Q: A glutamate sits among isoleucines on a helix of our target, the UPF0331 protein from Cytophagales. How does a nanobody meet that surface?

The target sequence is: MKKEERSFREYMEDMIESIDKILKYIGTISSVNDFLNNDLVIDAVTRNYEIIGEAANKIPLEIRAKYPEVPWKQMYGLRNFAVHDYHKIDHIILWEIAQDHLLKNKTMLESILKTESSQD

The starting nanobody is: QVQLVESGGGLVQPGGSLRLSCVASGFDFNVSPVVFMGWFRQAPGKEREGLSRIYVSDDSVTSYSDSVKGRFTISRDNAKNTVYLQMNSLKPEDTAVYYCAREVFDLDTFEWTDYWGQGTQVTVSS

A: That glutamate is Glu96, numbering each chain sequentially rather than by an antibody scheme. The binder's Tyr55 hydrogen bonds to it, while CDR1 and CDR3 cover the nearby isoleucines. All structures and binding effects here are computed predictions, not laboratory measurements.

Q: What happens with Tyr55 to Arg in CDR2 and Asp108 to Glu in CDR3?

A: Predicted affinity decreases sharply. Tyr55 lies against the target's Ile92 besides bonding to Glu96, whereas Asp108 only grazes the target's His101. The variant cannot be placed reliably, so losing the tyrosine ring is only a plausible cause.

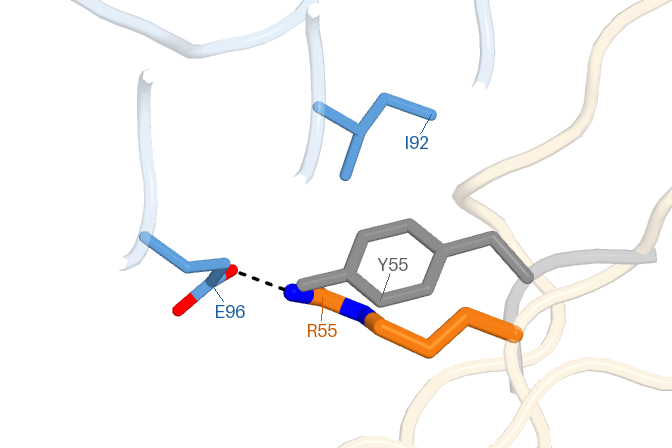
Tyr55 to Arg, with the old side chain gray, the new one orange, and target residues Ile92 and Glu96 blue. These views use one predicted model apiece and draw its polar contacts as dashes; some don't hold up in repeat predictions, and the text doesn't count them.

Q: And Phe36 to Ile in CDR1, with Phe110 to Met in CDR3?

A: Predicted binding is essentially unchanged, so the starting design stays. Ile36 keeps the ring's contacts with the target's Ile89 and Ile92. Met110 retains target residues Gln74 and Leu78 but trades Ile97 for Gly77. The binder shifts, bringing its Val61 onto Ile89 and its Trp112 off it.

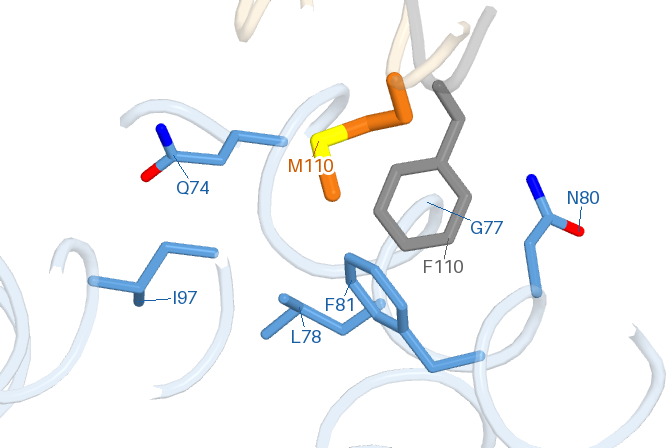
Phe110 to Met near target Gln74, Gly77, Leu78 and Ile97, with the old binder overlaid on the new pose.

Q: What about Ser32 to Tyr in CDR1, with Tyr55 to Arg?

A: Computed binding goes far down, and no dependable complex emerges. Ser32 has no steady contact to lose. Both designs with Arg55 fare badly, suggesting that a positive charge near the target's Glu96 cannot replace tyrosine's ring and hydroxyl.

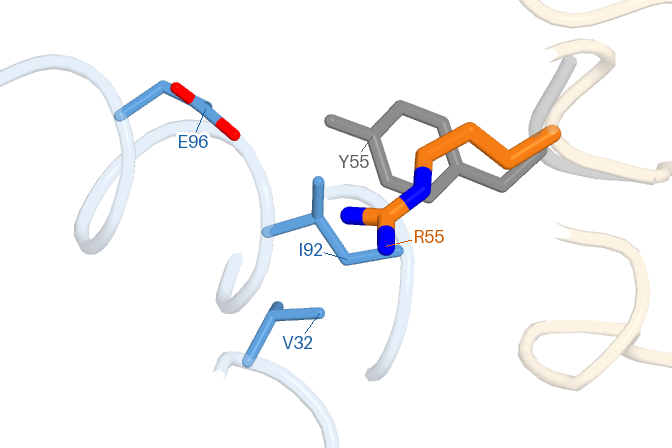
Tyr55 to Arg near target Val32, Ile92 and Glu96, with the variant overlaid on the earlier pose.

Q: How do Phe36 to Ser and, in CDR3, Leu107 to Asp fare?

A: The design is much less likely to bind, by the model. Its placement is uncertain, but serine probably leaves the target's Ile89 and Ile92 uncovered. Leu107 rests against target residues Glu96, Ile97, Asp100 and His101, where aspartate would face like charges.

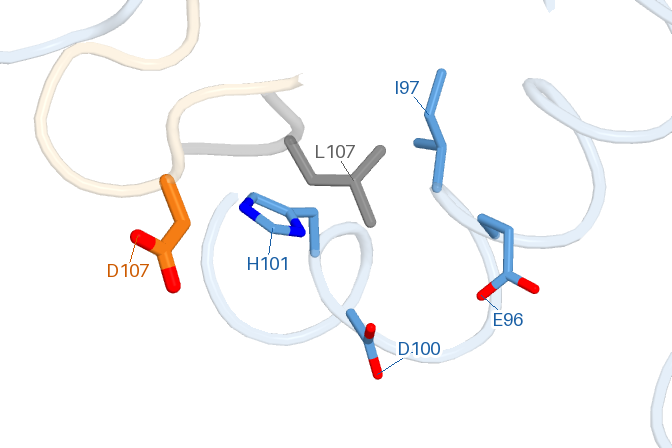
Leu107 to Asp near target Glu96, Ile97, Asp100 and His101, with the variant overlaid on the earlier pose.

Q: What of Asp108 to Leu with Phe110 to Thr?

A: Predicted affinity increases, making this the best design so far. Leu108 settles against the target's His101, which aspartate only brushes. The smaller Thr110 gives up target residues Leu78 and Ile97, keeps Gln74 and meets Phe81. The binder's Glu111 also gains a salt bridge to the target's Lys73. Both substitutions carry forward, their separate contributions unknown.

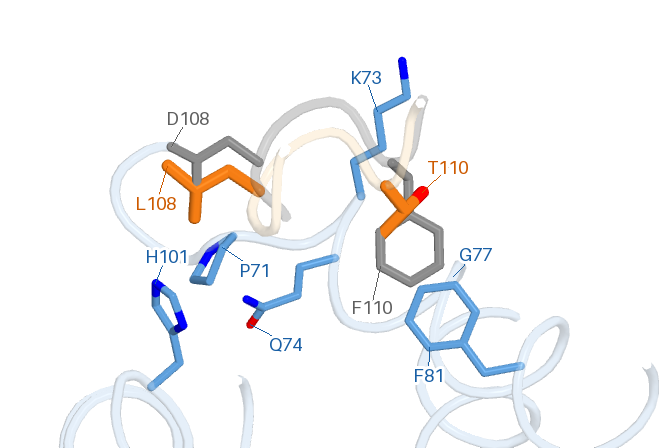
Phe110 to Thr and Asp108 to Leu near target Lys73, Gln74, Phe81 and His101, with the old binder overlaid on the new pose.

Q: From there, what do Phe105 to Tyr and Leu108 to Asn do in CDR3?

A: Predicted binding is reduced. Phe105 touches the target's Phe81 and Ile93, while tyrosine keeps only Ile93. Asn108 merely skims target residues Pro71, Gln74 and His101. Added polarity may loosen the loop's fit, despite new CDR2 contacts with the target's Val32 and Asn33.

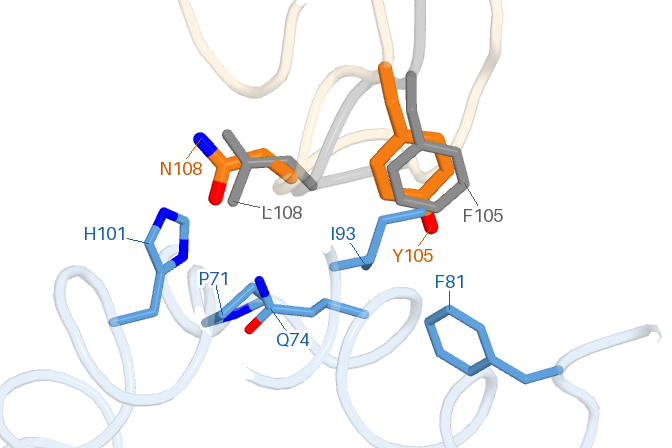
Leu108 to Asn and Phe105 to Tyr near target Phe81, Ile93 and His101.

Q: And Val61 to Trp in CDR2, with Phe105 to Met?

A: This design is predicted to bind far more weakly. Val61 sits against the target's Leu36, where tryptophan may be too bulky, and methionine removes the ring beside the target's Phe81. Without a trustworthy structure, either could be responsible.

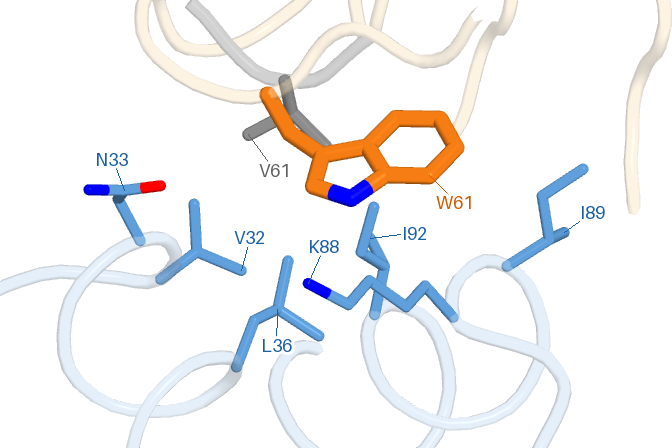
Val61 to Trp near target Asn33, Leu36 and Ile92.

Q: What follows from Ser60 to His in CDR2 and Leu107 to His?

A: Computed binding goes down steeply. Either residue at 60 hardly reaches the target's Asn33. His107 keeps target residues Ile97 and His101, even hydrogen bonding to the latter, but loses the Glu96 contact and the backbone hydrogen bond to Gln74. A rigid ring may fit poorly here.

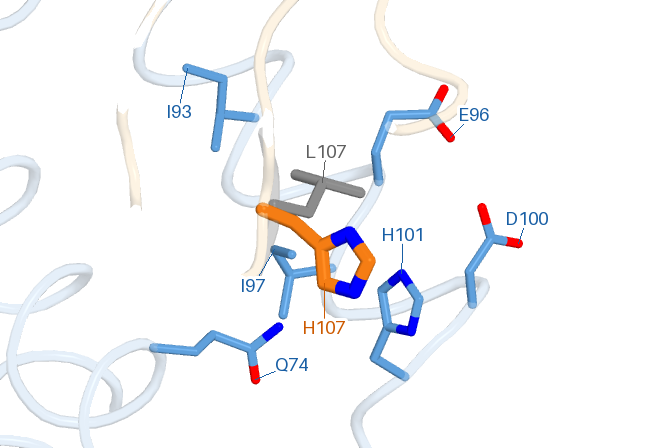
Leu107 to His near target Gln74, Glu96, Ile97 and His101.

Q: How about Pro33 to Thr in CDR1, with Leu107 to Lys?

A: The design is predicted to bind more tightly and becomes the best design so far. Lys107 preserves leucine's contacts and adds salt bridges to the target's Glu96 and Asp100. Its hydrocarbon stem and charged tip seem suited to this mixed surface. Thr33 lightly touches Glu96, and the binder's Val34 gains the target's Ile93.

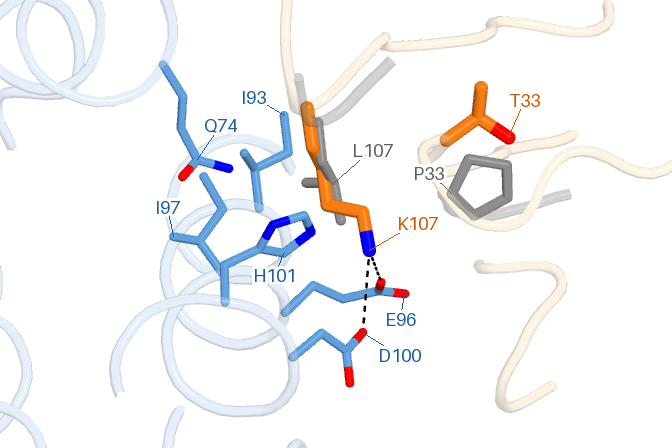
Leu107 to Lys and Pro33 to Thr near target Glu96, Ile97 and Asp100.

Q: What comes of Phe36 to Ile with Phe105 to Leu?

A: Predicted binding is greatly reduced, with no convincing arrangement of the partners. Between them, the rings cover the target's Phe81, Ile89, Ile92 and Ile93. Since Ile36 is tolerated in an earlier pairing, suspicion falls on Leu105, or on shrinking both together.

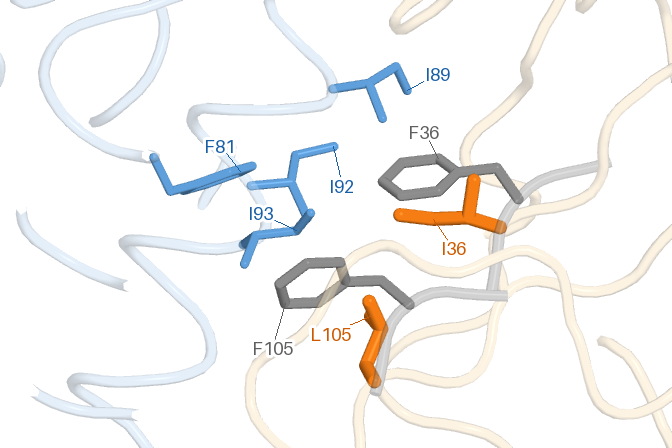
Phe36 to Ile and Phe105 to Leu near target Phe81, Ile89, Ile92 and Ile93.

Q: And Ser32 to Asn with Thr110 to Met?

A: Computed binding goes up, and both substitutions join the best design so far. Thr110 by now touches the target's Gln74 and Gly77; methionine also reaches Leu78, Phe81 and Ile97, plausibly because its flexible chain follows that hydrophobic patch. Asn32 makes a faint contact with the target's His101 and may contribute too.

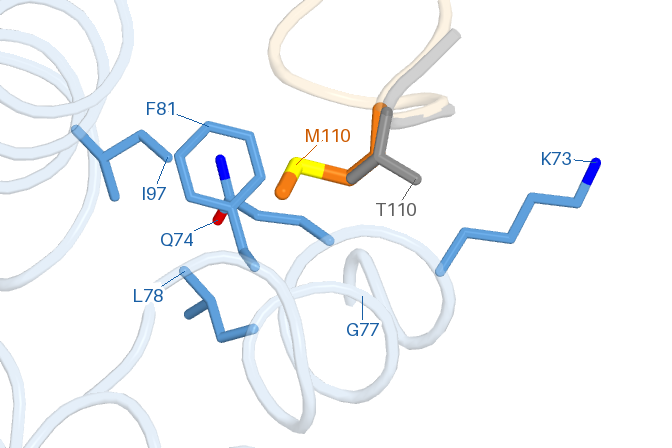
Thr110 to Met near target Gln74, Gly77, Leu78, Phe81 and Ile97.

Q: What about Lys107 to Gly and Thr109 to Trp, both in CDR3?

A: By the model, this design is far less likely to bind, and its position is unresolved. Glycine removes the side chain bridging to the target's Glu96 and Asp100 and may slacken the loop. Tryptophan adds bulk where Thr109 scarcely meets the target's Lys73.

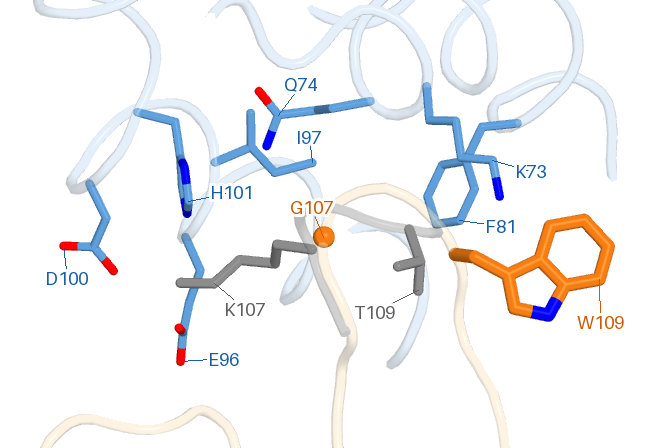
Thr109 to Trp and Lys107 to Gly near target Lys73, Glu96 and Asp100, with the variant overlaid on the earlier pose.

Q: How do Phe105 to Tyr and Lys107 to Leu compare?

A: Predicted affinity decreases. Tyr105 keeps the target's Phe81 and Ile93, but Leu107 cannot form lysine's salt bridges. The binder's Val34 also leaves Ile93, and its Leu108 loses a backbone hydrogen bond to the target's Gln74. The missing charge is a likely cause, though tyrosine may share the blame.

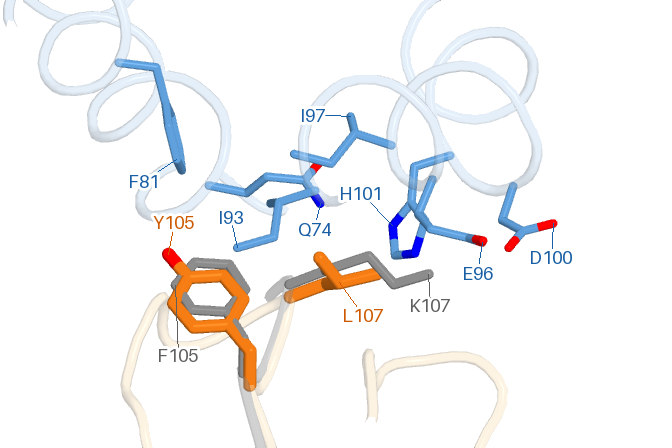
Lys107 to Leu and Phe105 to Tyr near target Phe81, Ile93, Glu96 and Asp100.

Q: And Phe36 to Glu with Phe105 to Tyr?

A: Computed binding goes down a long way. Tyr105 again holds its contacts, but Glu36 loses the target's Ile92 and puts a charge against Ile89, probably a costly mismatch. The binder's Arg53 also leaves Ile89, and its Ser60 loses a hydrogen bond to the target's Asn33. New contacts with target residues Leu36 and His101 do not compensate.

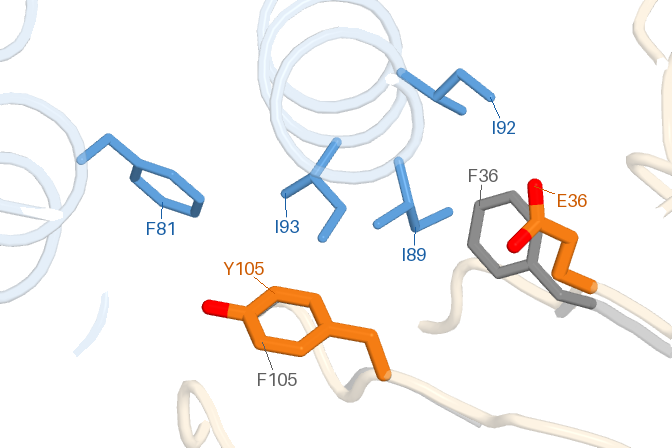
Phe105 to Tyr and Phe36 to Glu near target Phe81, Ile89, Ile92 and Ile93.

Q: What happens with Val34 to Tyr in CDR1 and Phe105 to Ile?

A: The design is predicted to bind much more weakly, and no reliable structure shows why. Val34 fits against the target's Ile93 and Glu96, where tyrosine might crowd, while branched isoleucine may poorly replace the flat ring beside the target's Phe81.

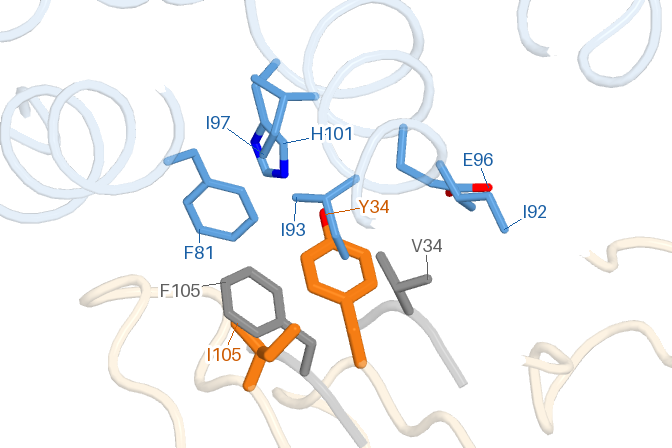
Val34 to Tyr and Phe105 to Ile near target Phe81, Ile93 and Glu96.

Q: What about reverting Asn32 to Ser and Thr33 to Pro?

A: Predicted binding is reduced. Only glancing contacts with the target's His101 and Glu96 disappear, which hardly explains the result. An effect on the shape of CDR1 is possible.

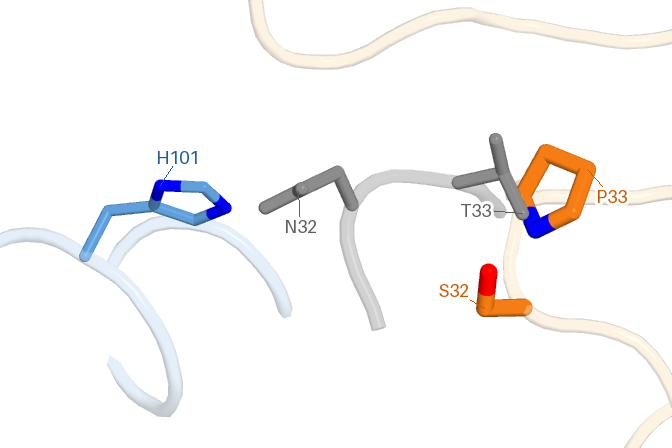
Thr33 to Pro and Asn32 to Ser, shown with target His101.

Q: And Tyr55 to Phe with Phe105 to Pro?

A: Predicted affinity decreases greatly, leaving no credible bound arrangement. Phe55 lacks the hydroxyl that bonds to the target's Glu96. Proline removes the aromatic ring against the target's Phe81 and Ile93 and could distort CDR3. The effects cannot be separated.

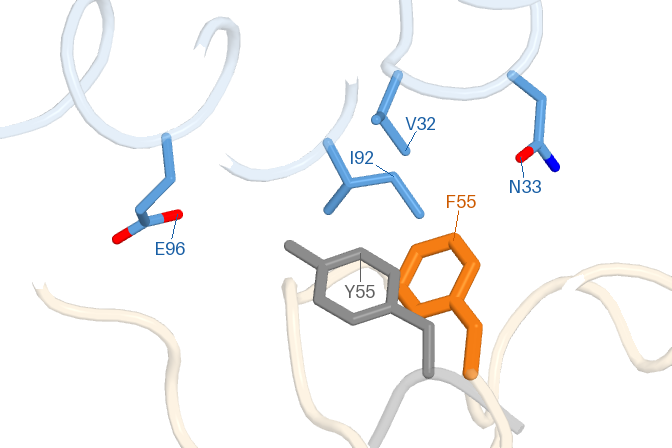
Tyr55 to Phe near target Val32, Asn33, Ile92 and Glu96.

Q: Which design is best overall?

A: The one carrying Ser32 to Asn, Pro33 to Thr, Leu107 to Lys, Asp108 to Leu and Phe110 to Met. It is predicted to bind far more tightly than the start, with a confidently modelled interface.

Its sequence is: QVQLVESGGGLVQPGGSLRLSCVASGFDFNVNTVVFMGWFRQAPGKEREGLSRIYVSDDSVTSYSDSVKGRFTISRDNAKNTVYLQMNSLKPEDTAVYYCAREVFDKLTMEWTDYWGQGTQVTVSS

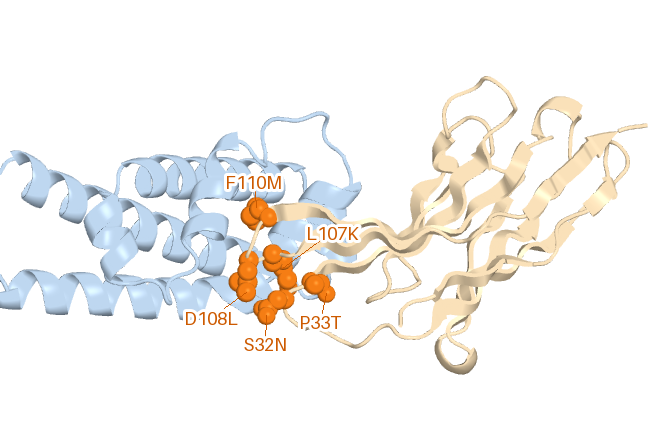
The final complex, with the target pale blue, the binder pale orange and side chains that differ from the start as orange spheres.

Q: So what does this target want from a binder?

A: The predictions favor hydrophobic cover for the target's Phe81, Ile89, Ile92 and Ile93, supplied by the binder's compact Val34 and aromatic Phe36, Phe105 and Trp112. They favor pairing nonpolar bulk with a polar tip near the target's acids: Tyr55 for Glu96, and Lys107 for Glu96 and Asp100. A long, flexible Met110 suits the target's Leu78 and Ile97, while the backbones of Lys107 and Leu108 hold the target's Gln74. In CDR1, Asn32 and Thr33 are preferred as a pair.

Because the substitutions come in pairs, the warnings are inferences. The predictions argue against serine or glutamate at binder position 36, arginine at 55, aspartate, histidine or glycine at 107, large rings at 34 or 61, and replacing Phe105.